# Designing a minibinder for oxetanocin A resistance protein

The site on this target, the oxetanocin A resistance protein from Rhodobacterales, poses a mixed chemical problem. Leucine, valine, alanine and proline lie beside charged side chains, so a binder has to cover nonpolar surface while accommodating the charges around it.

Target sequence: MIPSLEEDCSRCAALCCLSLAFDRGEDFAFDKPAGTPCPNLRGHACGIHDRLRPEGFAGCVRYSCGGAGQRVVQEIFAGQSWRDDPALVAPMMEAFRGMRAVQDCLALLSAAAGLPLEHRDRETLDQLTATLMPEALDFDAVRFFPGSDREAEIGSFVKSLRRYVRR

Starting binder, 88 residues: MNAEELYEIIRKDKELSEFFKENFGLDIEDVSPEKVMAILQKYKGENYGEGLENLSEEAKAIGNFLAYLIIKLAENKSRYRNSFSFFF

Here is the predicted structure of the unmutated complex.
């Protein structure tokens, strides 16, 4: 089963609300450093979710982790949360950053799967997608994924699909 | 990606905006984000295989634009990923 590209915050530990830095302005009503839990958090849920835009949090309305949050919590940390164990803040943030890059690549590959790919390109797409599945990724694979040879390989593969674009 | 984010990506990139007009006959500035999303969501096919002979002209245009969009996103991934101040 290919992991979902949609966030499922019921299976996450509010990792975006922990990890995101806010710059006060049109998108966020106050400044917040990365790694400091948002003051609007109640447990693992946003206490103002139904009124984010009028409260000055348009940035949160537009944000999507692409499903990275639940993958980190469920796949890497066995359902644990930084709220129960503060020592997990740093490693969960590190994994969240890495998993966002994983999910970005998965989104590109998923979109490319809809193209009229020749059989060799389909095989390559399937092979690369398999490297991003839960059974293929541990904590180290996720945290070192940004800037990895695998991330670059996926980017290069997708760029090679330009030959399918008609002018 | 939501409709507003997609719209801004296309609008801010001249190559994407021009390709959008080539494929759909619409100036990006003349349509809403919701309209852009609706156009692209008409593309419902999976596993087209080799060739496009059995697709409507509309489906061919949508697939063509999506292919180009995917490549542009892959080329500029770090730029779009950093559109919000989310990490150190």
């Amino acid at each position: 089963m290919i992991p979902s590209l949609e966030e499922d915050c019921s299976r996450c530990a509010a990792l975006c609300c922990l990890s995101l830095a806010f710059d006060r302005g049109e998108d966020f009503a106050f400044d917040k450093p990365a790694g400091t839990p948002c003051p609007n958090l109640r447990g693992h849920a946003c206490g103002i979710h139904d009124r984010l835009r009028p409260e000055g949090f348009a940035g949160c309305v537009r944000y999507s982790c692409g499903g990275a949050g639940q993958r980190v919590v469920q796949e890497i940390f066995a359902g644990q949360s930084w709220r129960d164990d503060p020592a997990l803040v740093a490693p969960m943030m590190e994994a969240f950053r890495g998993m966002r890059a994983v999910q970005d690549c998965l989104a590109l590959l998923s979109a490319a799967a809809g193209l009229p790919l020749e059989h060799r390109d389909r095989e390559t797409l399937d092979q690369l997608t398999a490297t991003l599945m839960p059974e293929a990724l541990d904590f180290d694979a996720v945290r070192f994924f940004p800037g990895s040879d695998r991330e670059a390989e996926i980017g290069s593969f997708v760029k090679s699909l330009r030959r399918y674009v008609r002018r | 990606m939501n409709a507003e984010e997609l719209y801004e990506i296309i609008r801010k990139d001249k190559e994407l905006s021009e390709f959008f007009k080539e494929n759909f006959g619409l100036d990006i500035e003349d349509v809403s984000p919701e309209k852009v999303m609706a156009i692209l969501q008409k593309y419902k096919g999976e596993n087209y295989g080799e060739g496009l002979e059995n697709l409507s002209e509309e489906a061919k245009a949508i697939g063509n634009f999506l292919a180009y969009l995917i490549i542009k996103l892959a080329e500029n991934k770090s730029r779009y990923r950093n559109s919000f101040s989310f990490f150190f």

All structures and binding effects here are computed, and nothing has been measured.

The binder initially lays its fourth helix along the target's helices, while its second helix meets the target's C-terminal tail. Each mutant carries substitutions in the binder and is compared with the running best, which changes only where stated.

## E5Q, A74M and R81K

Q: What happens when E5Q, A74M and R81K are made together?

A: Predicted affinity decreases. In the binder's fourth helix, A74 packs against target V158 and K159, whereas methionine reaches L108, G155 and V158. Binder Q5 gains a hydrogen bond to the backbone of target R62, and position 81 has no lasting contact either way. The binder shifts, and its Y43 loses a hydrogen bond to target G114. Methionine may be too bulky, but its effect is not isolated.

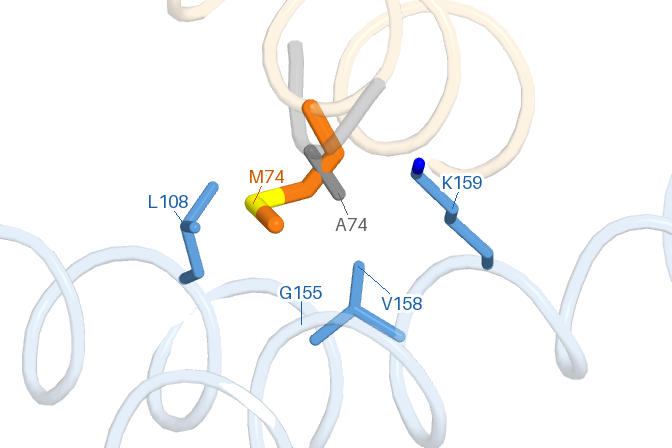
A74M is shown with target L108, G155, V158 and K159, with the old side chain gray, the new one orange and target residues blue. Throughout, dashed lines are the polar contacts of just the one model drawn; some don't hold up in repeat predictions, and the text doesn't count them.

## L66M

Q: How does L66M, in the fourth helix, affect binding?

A: The mutant is predicted to bind more tightly and becomes the running best. Neither leucine nor methionine holds a contact with the target, so contacts do not explain the gain. The binder does shift position, which suggests an indirect effect.

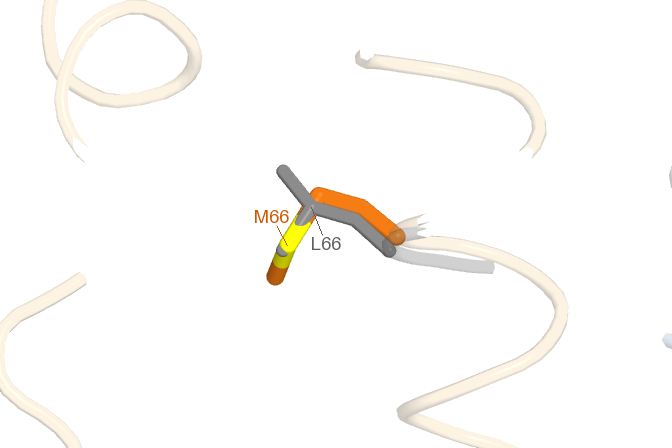
L66M is shown, with no target residue near enough to draw.

## F19V

Q: What follows from F19V, in the second helix?

A: Predicted binding is weaker. Binder F19 rests against V165 and R167 in the target's tail, and valine keeps neither contact. It is still nonpolar, but probably too short to span the gap.

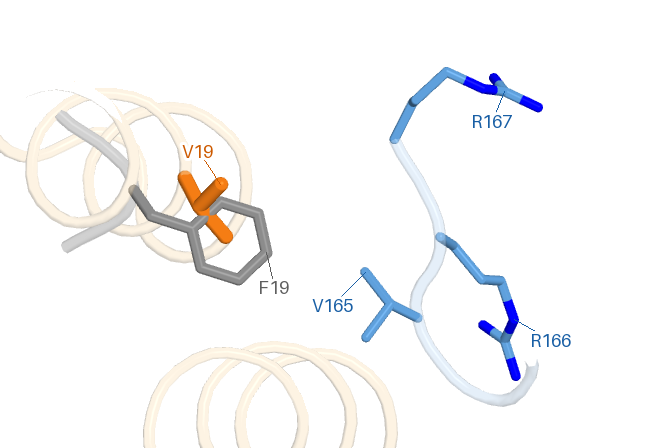
F19V is shown beside target V165, R166 and R167.

## I70L

Q: Does the isomer swap I70L, in the fourth helix, change anything?

A: Predicted affinity decreases. Isoleucine packs against target A111, and leucine adds L108, A112 and V158, but binder Y43 loses its contact with target G114. Touching more residues need not mean fitting better, and isoleucine's shape may suit this surface more closely.

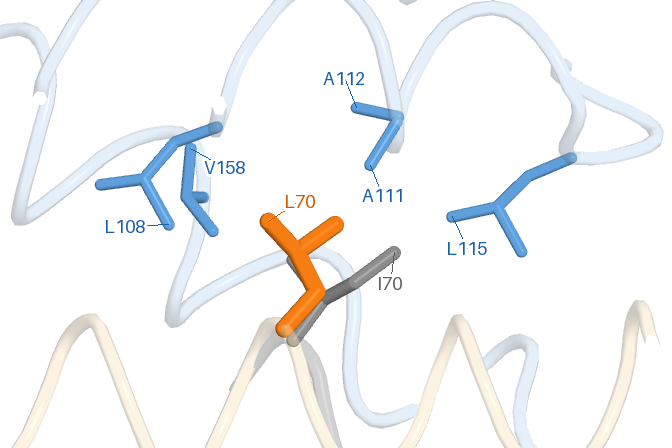
I70L is shown among target L108, A111, A112, L115 and V158.

## F86V

Q: What does F86V do in the binder's C-terminal loop?

A: Predicted binding is about the same. F86 touches the target in the starting design, but has no lasting contact in the running best, and neither does valine. The ring seems dispensable here.

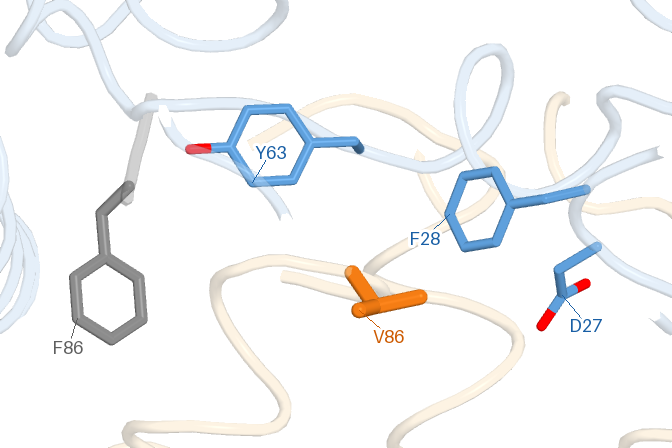
F86V is shown near target D27, F28 and Y63, with the old binder overlaid on the new pose.

## G63F

Q: How does the binder fare with G63F, in the fourth helix?

A: Predicted affinity increases, and this mutant becomes the running best. Glycine only grazes target L115, whereas phenylalanine packs against P116, and aromatic rings generally pair well with proline. As the binder shifts, its G51 forms a backbone hydrogen bond with P116 and its E50 meets target E118 and H119, although its Y43 leaves target G114. Both the ring and the repositioning may contribute.

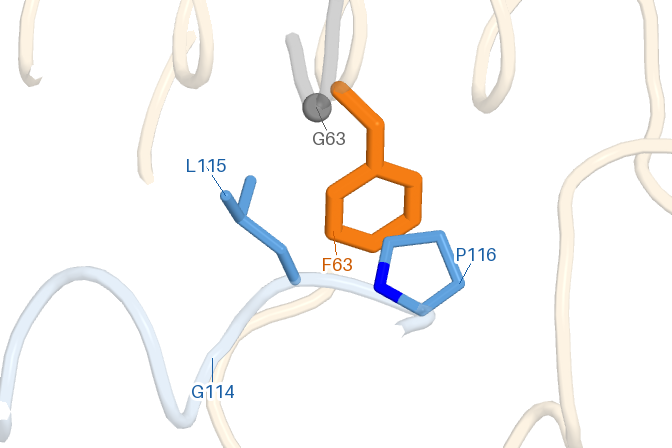
G63F is shown beside target G114, L115 and P116.

## F19H

Q: What is the effect of a different ring, F19H?

A: The mutant is predicted to bind more weakly. Histidine merely brushes target V165 and R167, where phenylalanine packs. Binder N64 also loses packing against target R166, as does binder K77 against target D104. Together with valine, this suggests that the position needs both reach and a broad nonpolar face.

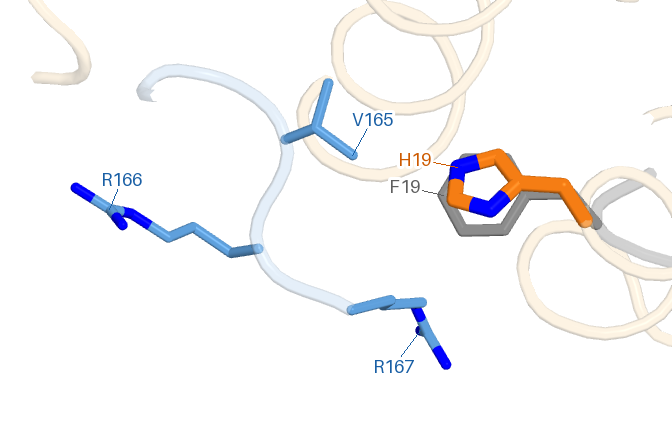
F19H is shown beside target V165, R166 and R167.

## L52F

Q: What does L52F do in the loop before the fourth helix?

A: Predicted affinity hardly changes. Phenylalanine keeps leucine's contact with target P116 and also reaches Y164, with no evident benefit from the extra surface.

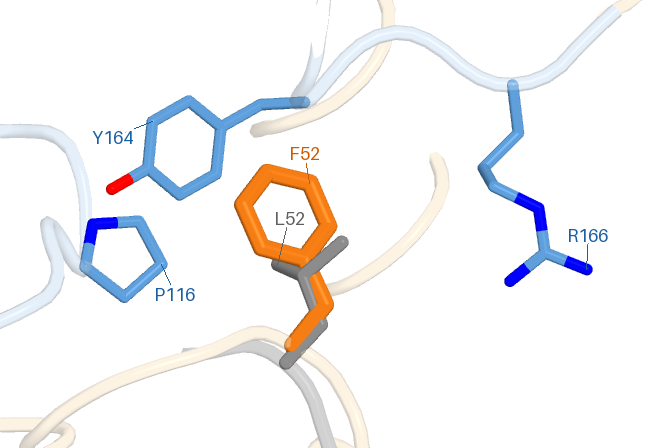
L52F is shown with target P116, Y164 and R166.

## R81S

Q: How does R81S, near the end of the fourth helix, affect binding?

A: Predicted binding stays level. Binder R81 forms a salt bridge with target D104 but also lies against the like-charged R100, and serine scarcely reaches either. Attraction and repulsion may roughly cancel.

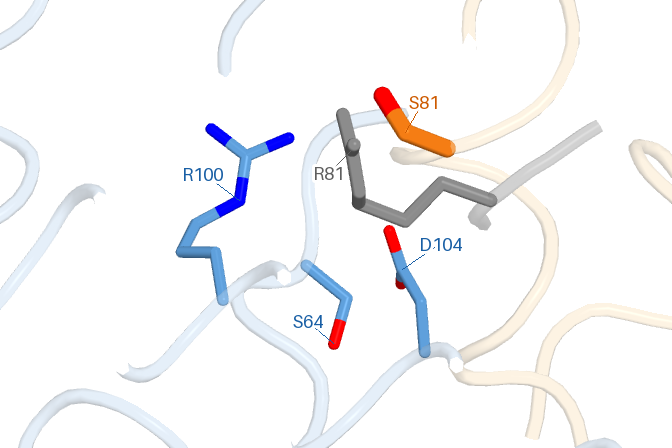
R81S is shown with target S64, R100 and D104.

## E50M, K77Y and F88E

Q: What results from combining E50M, K77Y and F88E?

A: Predicted affinity is essentially unchanged. Binder loop position 50 leaves target E118 and H119, and terminal position 88 leaves target L5, A107 and S110. In the fourth helix, tyrosine keeps lysine's packing against target D104 but cannot form its salt bridge with E151. These contacts may matter little, though opposing effects could be hidden.

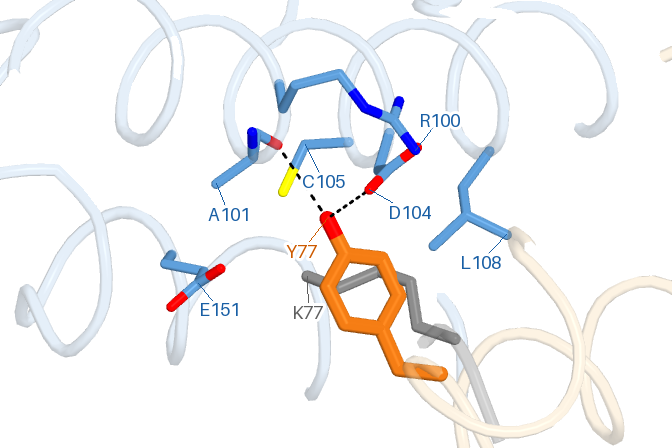
K77Y is shown with target residues including D104, L108 and E151.

## I71Y, N82L and F88L

Q: How does a mutant with I71Y, N82L and F88L compare?

A: It is predicted to bind about as tightly. In the fourth helix, tyrosine keeps isoleucine's packing against target R162, hydrogen bonds to it and reaches K159. Binder position 82 loses its contacts with target R62 and Y63, while binder L88 only skims target L5 and S110. Gains and losses may offset each other.

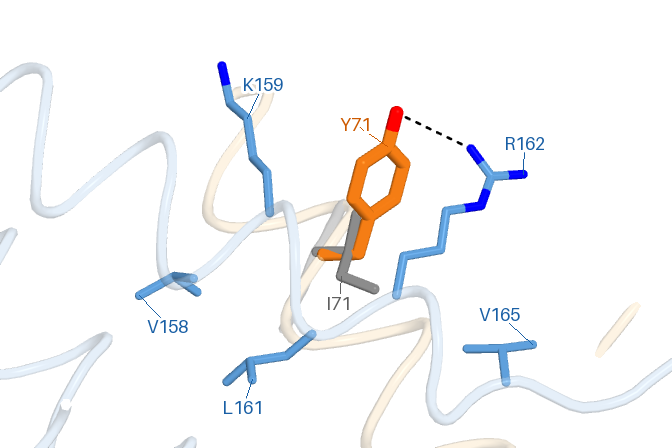
I71Y is shown with target residues including K159, R162 and V165.

## I71V, F84L and F88M

Q: What happens with I71V, F84L and F88M?

A: Predicted binding is stronger, so all three are carried into the running best. Binder V71 packs against target K159 as well as R162, whose long side chains offer nonpolar stems. Binder loop position 84 moves from target A107 and L108 to G59 and Y63, and binder M88 gives up phenylalanine's contacts. The loop may settle more comfortably, but no single substitution can be credited.

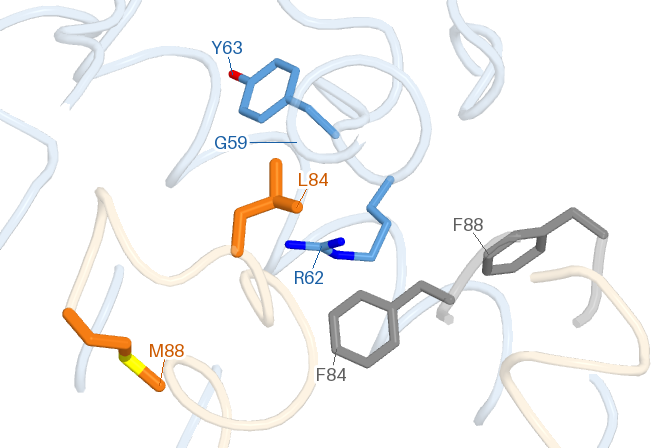
F84L and F88M are shown with target G59, R62 and Y63, with the old binder overlaid on the new pose.

## A74L

Q: What does A74L do on its own?

A: Predicted affinity decreases. Leucine keeps alanine's contacts with target L108 and V158 and adds G155 and K159, but binder V71 and E75 both lose their packing against K159. A larger side chain probably props the helices apart, which also fits the earlier mutant containing A74M.

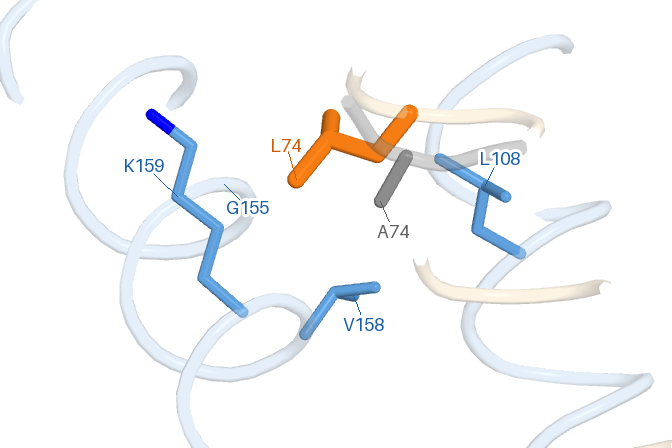
A74L is shown among target L108, G155, V158 and K159.

## E22D, I70M and F86M

Q: What is the combined effect of E22D, I70M and F86M?

A: The mutant is predicted to bind much more weakly. In the second helix, the shorter aspartate loses glutamate's salt bridge with target R167. Binder M70 adds target A112 to A111 and L115, while binder A74 and K77 lose packing against target L108 and D104. Binder M86 only grazes target A21. The lost bridge and the reshaped position 70 are both plausible causes.

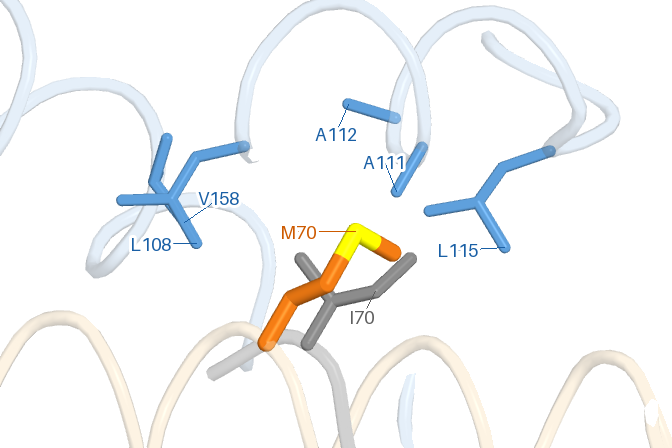
I70M is shown among target L108, A111, A112, L115 and V158.

## F19D

Q: How does F19D affect binding?

A: Predicted affinity decreases sharply. Aspartate forms a salt bridge with target R167 but gives up phenylalanine's packing against V165 and R167. Binder Y48 also loses its contacts with target G114 and P116. As with valine and histidine, the missing nonpolar cover is the likely cost, and an ion pair does not seem to repay it.

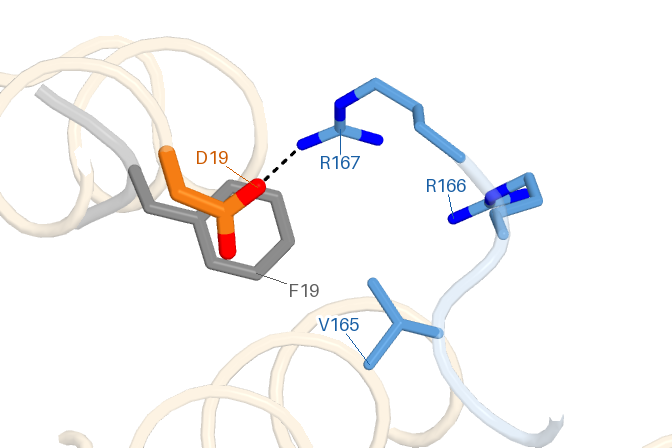
F19D is shown beside target V165, R166 and R167.

## L52E, E75Y and R81H

Q: What follows from L52E, E75Y and R81H together?

A: Predicted binding is similar. Binder E52 stays against target P116 and gains a salt bridge with R166, while position 75, in the fourth helix, loses its bridge with target R162. Binder position 81 trades its bridge with target D104 for a hydrogen bond to R100. These polar exchanges may balance out.

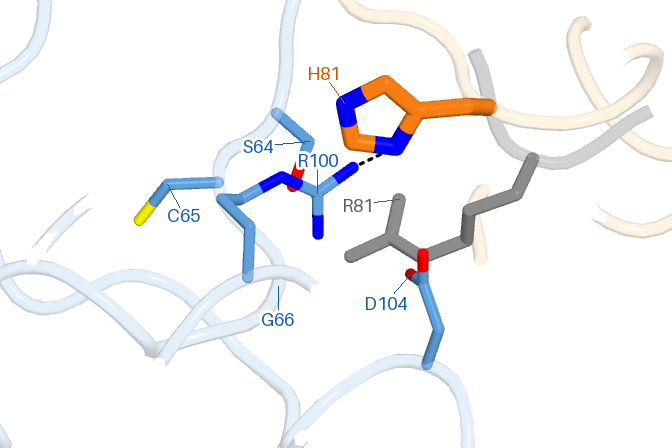
R81H is shown with target residues including S64, R100 and D104.

## G51P, Y68F and F87K

Q: How does the binder respond to G51P, Y68F and F87K?

A: Predicted affinity shows no clear change. Proline lacks an amide hydrogen, and position 51 loses its backbone hydrogen bond with target P116. Binder F68 packs against target V165 just as tyrosine does. Position 87, previously unengaged, gains a backbone hydrogen bond with target A21 and a salt bridge with D23, perhaps compensating for the loss.

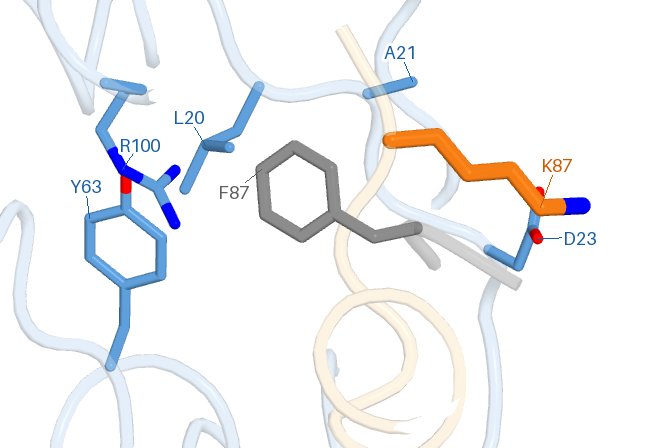
F87K is shown with target residues including L20, A21 and D23.

## K77H

Q: What does K77H do on its own?

A: Predicted binding is about the same. Histidine loses both the packing against target D104 and the salt bridge with E151. As the mutant containing K77Y also suggests, this bridge seems to add little, perhaps because water competes for the charges.

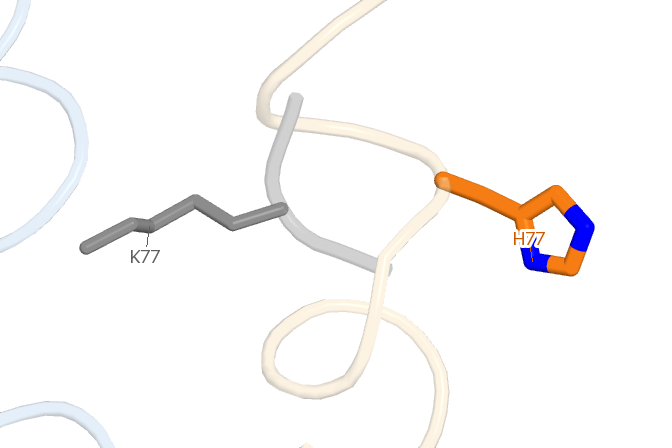
K77H is shown with the old binder overlaid on the new pose, and no target residue is near enough to draw.

## The overall best design

The best design carries G63F, L66M, I71V, F84L and F88M. It is predicted to bind much more tightly than the starting binder, and its interface is modelled with confidence.

Final sequence: MNAEELYEIIRKDKELSEFFKENFGLDIEDVSPEKVMAILQKYKGENYGEGLENLSEEAKAIFNFMAYLIVKLAENKSRYRNSLSFFM

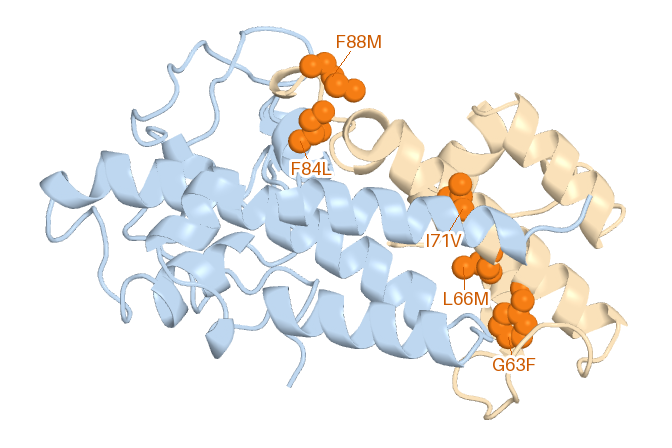
The final complex has the target in pale blue, the binder in pale orange and the side chains changed from the start as orange spheres.

## What this target wants from a binder

The predictions favor well-fitted nonpolar packing, with large rings at binder F19, against target V165 and R167, and binder F63, against target P116. Along the fourth helix, they favor isoleucine at position 70, against target A111 and L115, and a small alanine at 74, against target L108 and V158. Methionine is preferred to leucine at binder position 66, apparently indirectly, while V71, L84 and M88 are supported only as a set.

Among charge pairs, binder E22 with target R167 may be worth keeping, though it is never tested alone. Binder positions 52, 77, 81 and 86 appear tolerant. The predictions argue against shrinking position 19 or making it polar, reshaping 70, enlarging 74, or assuming that an added contact or salt bridge will strengthen binding.